Designing a minibinder against a Eubacteriales glutaredoxin

This site on a glutaredoxin from Eubacteriales posed a mixed chemical problem: exposed isoleucines and leucines lay among charged side chains and loop backbone, so an 80-residue minibinder had to cover greasy surface without stranding polar groups. All structures and binding changes described here were computed, with nothing measured at the bench.

Target sequence: MKVIIYGSDICGDCLETKAYLKEHADESIQYNYFDITKSTGNLKRFLKLRDTMNLFAGVREGHTIGIPLFQFEDGTFTLNQQEAYQKMGI

Starting binder, the first working design: GYHGFLVDDADLDEDREFLKDILERVKRDHPKNAADADRLIRKLDAAKDLREAYRKAQLFAVWVMDGGTPSPSFLRFLFN

Predicted starting complex, target first:
């Protein structure tokens, strides 16, 4: 299973996700973590999603960033860490 | 050199305007942080080291948007 994660090391929830994946993900989980504070390109790609998707409507209204974001290879997205771990089977 | 280390989008003027637009959004959405956002916008316009200025502006914007209050030590890092 391939997973794309947008996050930042300045975000506590994102650090929790990195630690959880390091402890619980096995070789069946192939994830890539893109830190939106380490590359303008990462930030641009993330903000295109954040500014257009209905998933982020509450995030935009609440004036928050919306990380960590999980993108699964089946085309589904979640902002909920527990839902993401359950979908990964971890 | 600079030409040998850049890995992002090649248009530095586009990246500057992108980050300024993000900081203007921060000013609207987080008025308590508006003065610091303005200061970073001015630094982006005056920067000689564009990579460092861009990274600092990006860190500030994401930090504030993540609901954080920049610490005095983080603000010192941004502006020194």
């Amino acid at each position: 299973m391939k997973v794309i994660i947008y996050g930042s090391d300045i975000c506590g929830d994102c650090l929790e996700t990195k630690a959880y994946l390091k402890e619980h993900a096995d070789e069946s989980i192939q994830y890539n973590y893109f830190d939106i504070t380490k590359s303008t390109g990462n930030l641009k790609r993330f903000l295109k999603l954040r500014d257009t998707m209905n998933l982020f409507a509450g995030v935009r209204e609440g004036h928050t960033i919306g990380i960590p974001l999980f993108q699964f290879e089946d085309g589904t997205f979640t902002l909920n860490q527990q839902e993401a771990y359950q979908k990964m089977g971890i | 050199g600079y030409h040998g280390f850049l890995v992002d989008d090649a248009d530095l003027d586009e990246d500057r305007e992108f980050l300024k637009d993000i900081l203007e959004r921060v000013k609207r959405d987080h008025p308590k942080n508006a003065a610091d956002a303005d200061r970073l916008i001015r630094k982006l316009d005056a920067a000689k080291d564009l990579r460092e200025a861009y990274r600092k502006a990006q860190l500030f914007a994401v930090w504030v948007m993540d609901g954080g209050t920049p610490s005095p030590s983080f603000l010192r890092f941004l502006f020194n």

1. The first candidate changed D to L at position 66, in binder helix 3, where the aspartate lay against target C11 and I65. Taken alone, the mutation was predicted to tighten binding, and it entered the working design. Leucine kept both contacts and added target I10 and I67, probably because a nonpolar side chain suited this greasy patch better than a charge. Elsewhere, binder E14 gained a salt bridge to target K44.

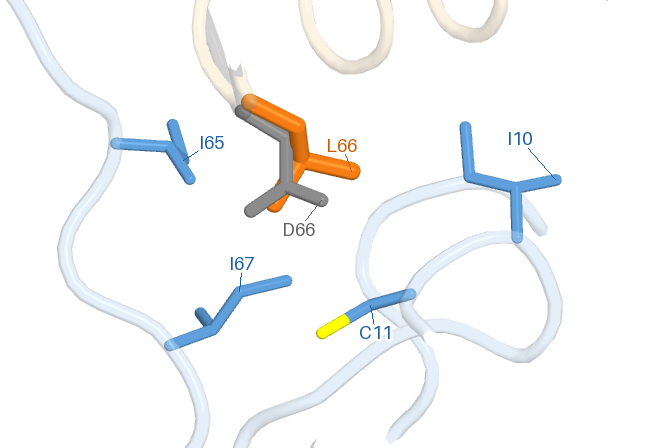
D to L at position 66, with the old side chain gray, the new one orange, and target I10, C11, I65 and I67 blue. These views use one predicted model apiece and draw its polar contacts as dashes; the text counts only contacts that most of the models share.

2. L to F at position 66 replaced the leucine touching target I10, C11, I65 and I67. It seemed from the modelling that this variant bound far less strongly than the working design. Phenylalanine lost target I10, as did binder L59, suggesting that the ring fitted the patch poorly.

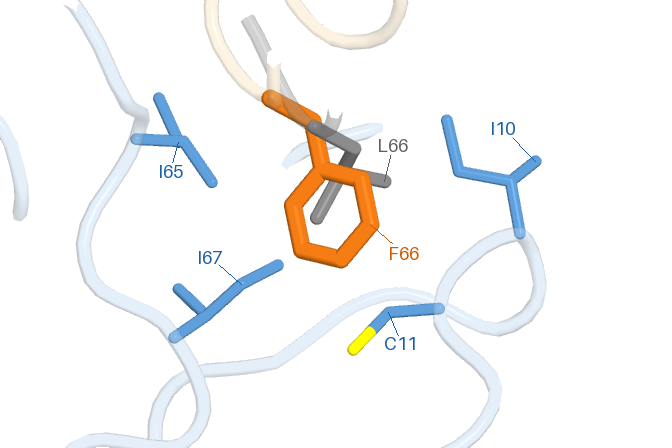
L to F at position 66, beside target I10, C11, I65 and I67.

3. D to S at position 15, in helix 1, removed an aspartate that rested on target T40 and formed a salt bridge with K44. In this binder, the mutation left predicted binding about the same and was not kept. Serine only grazed those residues, so the salt bridge was apparently dispensable, perhaps because binder E14 also paired with that lysine.

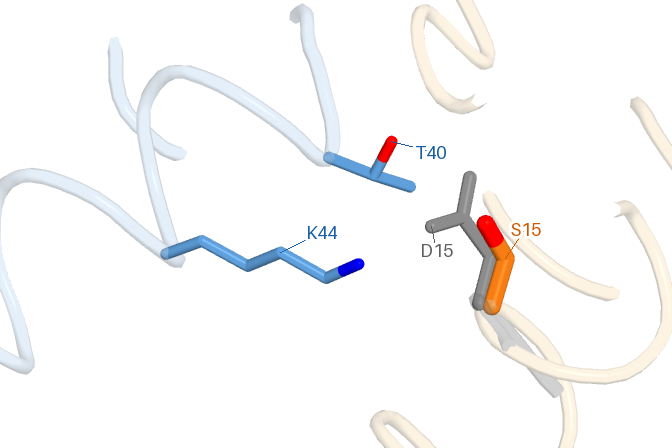
D to S at position 15, beside target T40 and K44.

4. F to A at position 18 removed a helix 1 ring that covered target T40, L43, K44 and L47. This was flagged for a large predicted affinity loss against the working design. Alanine reached only K44, and binder Q58 lost its hydrogen bonds to the backbone of target I36 and S39. The ring may have both filled space and steadied neighbouring contacts.

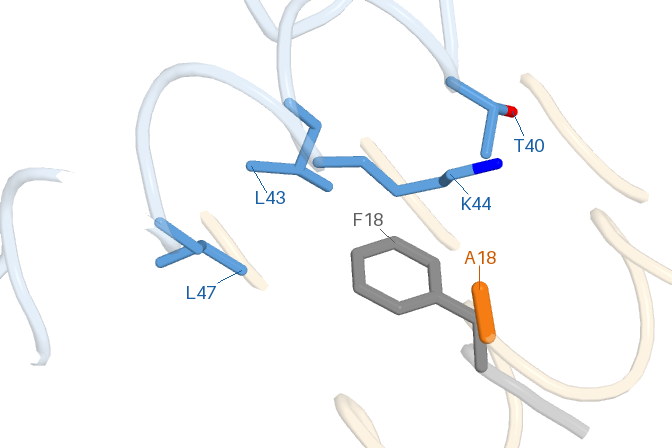
F to A at position 18, beside target T40, L43, K44 and L47.

5. F to H at position 18 put a different ring in place of the one spanning those four target residues. When it was introduced, the modelled complex was far weaker than with the working design. No reliable pose emerged, though histidine was plausibly too polar for the target's two leucines.

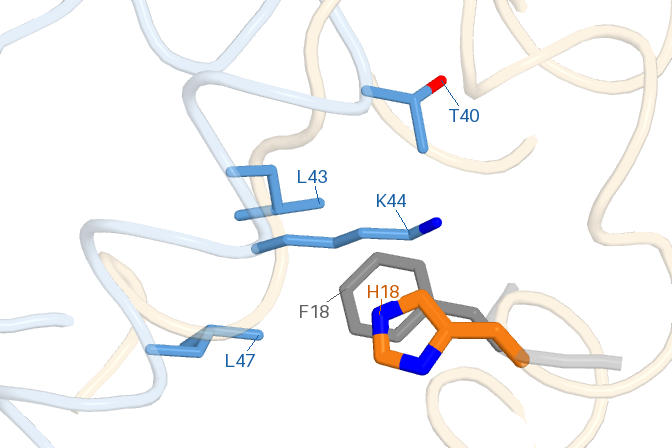
F to H at position 18, laid onto the earlier design's pose, with target T40, L43, K44 and L47.

6. M to V at position 65 altered a helix 3 residue that touched target T64 and I65 and shared a backbone hydrogen bond with the latter. On its own, this mutation was expected to leave binding far looser than in the working design. The binder could not be placed with confidence. Valine's shorter reach or poorer helix propensity may have been responsible.

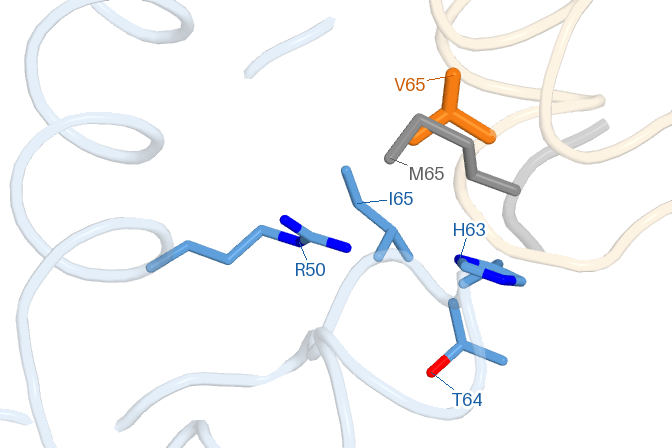
M to V at position 65, laid onto the earlier design's pose, with target R50, H63, T64 and I65.

7. H to F at position 30 changed a binder loop residue that leaned on target H63 and hydrogen-bonded to its backbone. The variant seemed, by prediction, to bind about as strongly as the working design, which stayed unchanged. Phenylalanine kept the contact without the hydrogen bond, suggesting that ring packing could suffice.

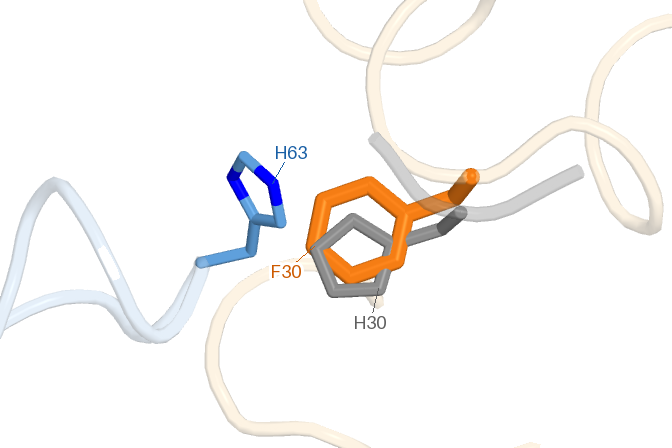
H to F at position 30, beside target H63.

8. R to P at position 25 replaced a helix 1 arginine that paired with target D51 while sitting near the like-charged R50. In this binder, proline sharply reduced computed binding. The pose was uncertain, but proline cannot form that salt bridge and probably disrupted the helix too.

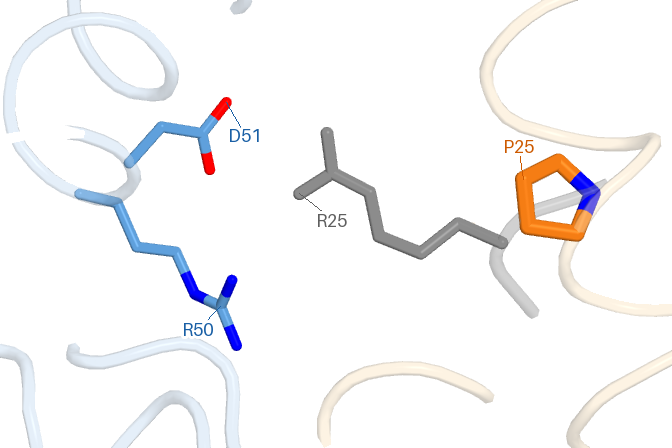
R to P at position 25, beside target R50 and D51.

9. H to D at position 30 again replaced the histidine lying on target H63. The prediction flagged a large affinity loss relative to the working design, with no dependable pose. Since phenylalanine had been tolerated, losing the ring or adding a negative charge was a likelier cause than losing the hydrogen bond.

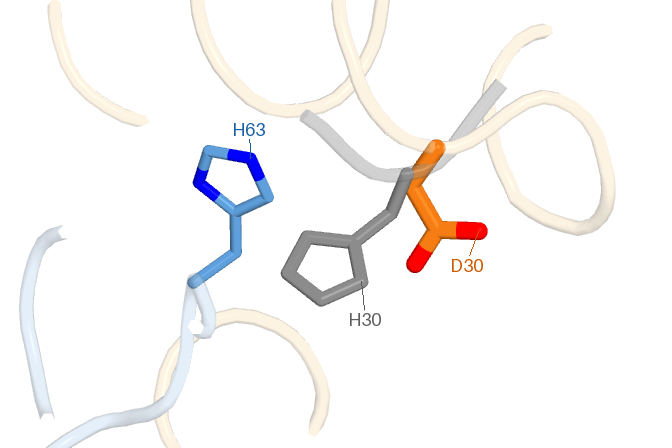
H to D at position 30, laid onto the earlier design's pose, with target H63.

10. M to N at position 65 exchanged the methionine against target T64 and I65 for an amide. With asparagine introduced, the predicted complex was much weaker than the working design's. Its geometry was unresolved, but asparagine, like valine, may have lacked the necessary nonpolar reach.

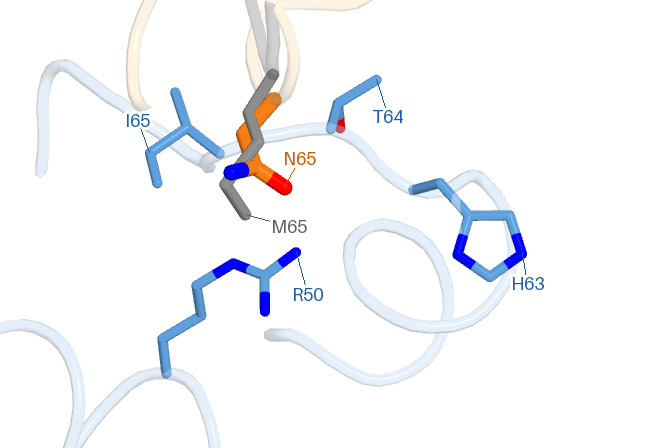
M to N at position 65, beside target R50, H63, T64 and I65.

11. L to V at position 66 shortened the side chain contacting target I10, C11, I65 and I67. Taken alone, this variant was predicted to bind less tightly than the working design. Valine retained only I65 and was probably too short to span the patch.

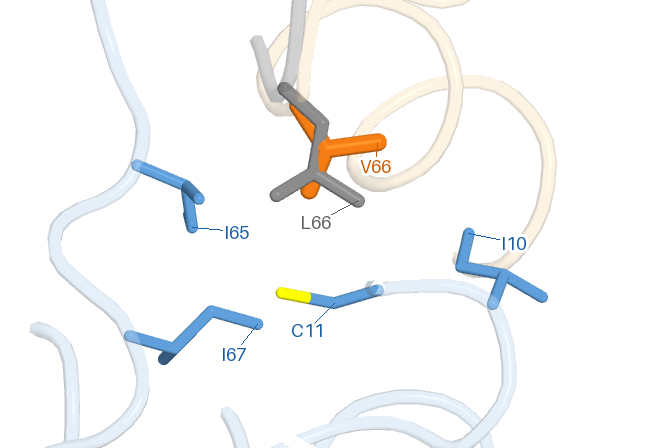
L to V at position 66, beside target I10, C11, I65 and I67.

12. F to Y at position 18 added a hydroxyl to the ring lying across target T40, L43, K44 and L47. Modelled binding appeared far weaker than for the working design. There was no trustworthy pose to inspect, but the hydroxyl may have been crowded or buried without a partner.

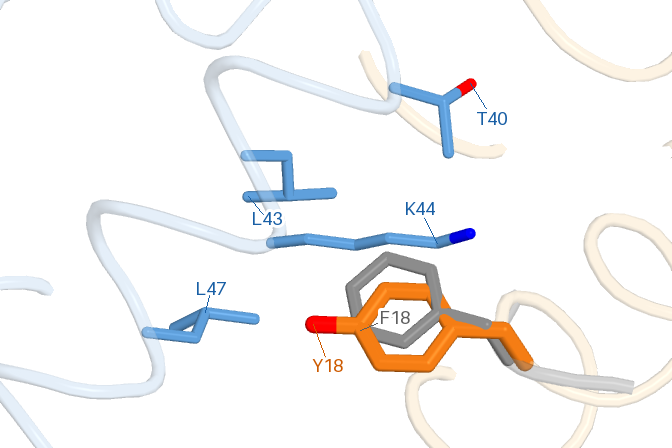
F to Y at position 18, beside target T40, L43, K44 and L47.

13. R to H at position 55 changed a helix 3 residue with no consistent target contact. In this binder, the mutation boosted predicted binding, and it joined L66 in the working design. Histidine formed a hydrogen bond to the backbone of target T37, a plausible source of the gain.

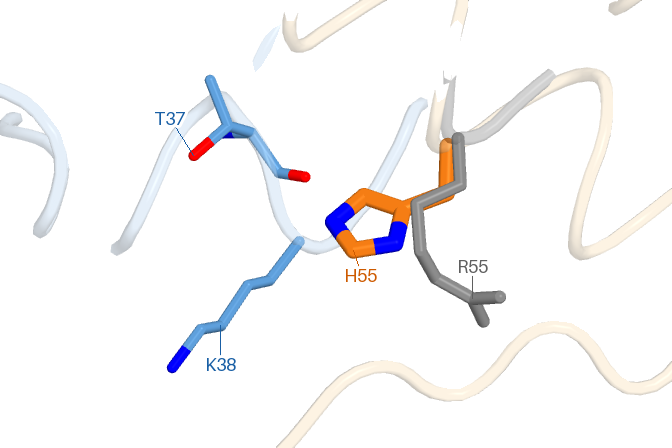
R to H at position 55, beside target T37 and K38.

14. E to W at position 14 replaced the helix 1 glutamate paired with target K44. This was flagged for a possible loss of computed affinity against the updated working design. Tryptophan only brushed the lysine, apparently giving up a salt bridge for little packing.

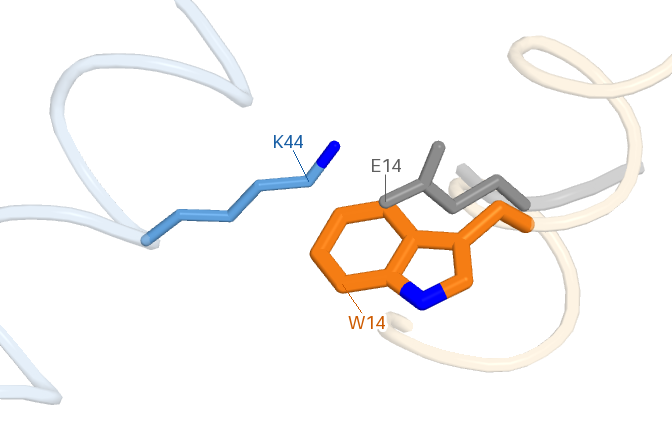
E to W at position 14, beside target K44.

15. M to H at position 65 put a ring where methionine met target T64 and I65. Once it was introduced, the modelled complex was far weaker than the working design's. No pose was convincing, but a rigid, polar ring was presumably a poor substitute for a flexible, nonpolar chain.

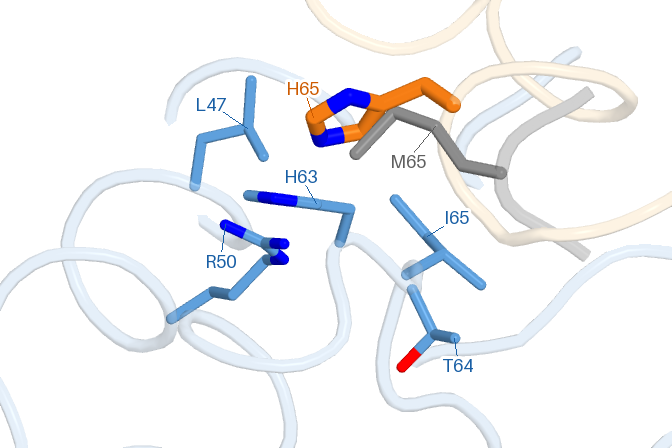
M to H at position 65, laid onto the earlier design's pose, with target L47, R50, H63, T64 and I65.

16. Y to I at position 54 replaced a helix 3 tyrosine that made no lasting target contact. By itself, the mutation was predicted to make binding much tighter than in the working design, and it was kept. Isoleucine scarcely reached target T40, but that threonine gained a hydrogen bond with binder D15 while losing one with Q58 and its contact with F18. Binder Q58 also settled against target T37. The interface may have reseated, although these contacts did not clearly explain so large a gain.

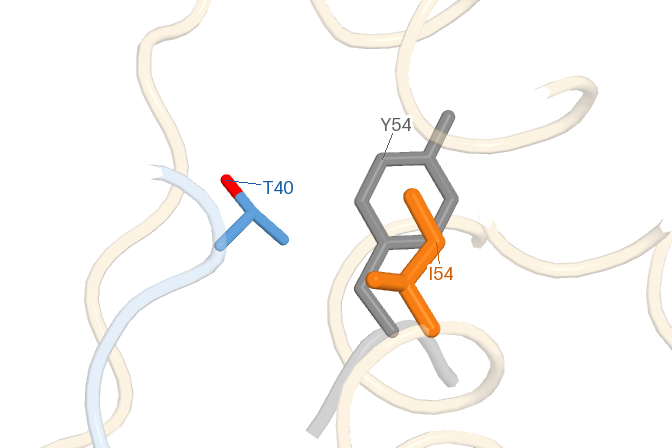
Y to I at position 54, beside target T40.

The best design combined D to L at position 66, R to H at position 55 and Y to I at position 54. It had a confidently modelled interface and was predicted to bind far better than the start.

Final sequence: GYHGFLVDDADLDEDREFLKDILERVKRDHPKNAADADRLIRKLDAAKDLREAIHKAQLFAVWVMLGGTPSPSFLRFLFN

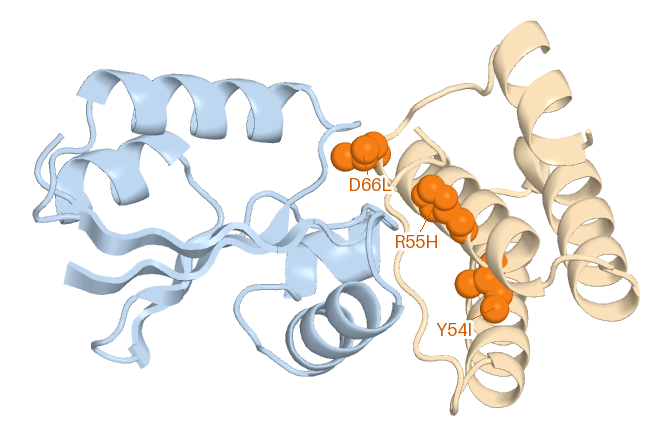
The final complex, with the target pale blue, the binder pale orange, and side chains that differ from the start as orange spheres.

The predictions favored two nonpolar anchors on the binder. One was phenylalanine at 18, against target L43, K44 and L47, where smaller or more polar replacements fared badly. The other paired methionine at 65, on target T64 and I65, with leucine at 66, on target I10, C11, I65 and I67. Position 65 seemed to need a long, flexible, nonpolar chain, while at 66 leucine beat charged, shorter and aromatic alternatives.

Around these anchors, binder Q58 hydrogen-bonded to the backbone of target I36 and S39, binder L59, V62 and W63 covered target I10, and binder F5 and L6 met the target around K38, though none of these positions was varied. The predictions preferred isoleucine to tyrosine at 54 and histidine to arginine at 55, although neither was a firm contact in the final complex. They tolerated serine at 15 and phenylalanine at 30, but argued against aspartate at 30, proline at 25 and tryptophan at 14.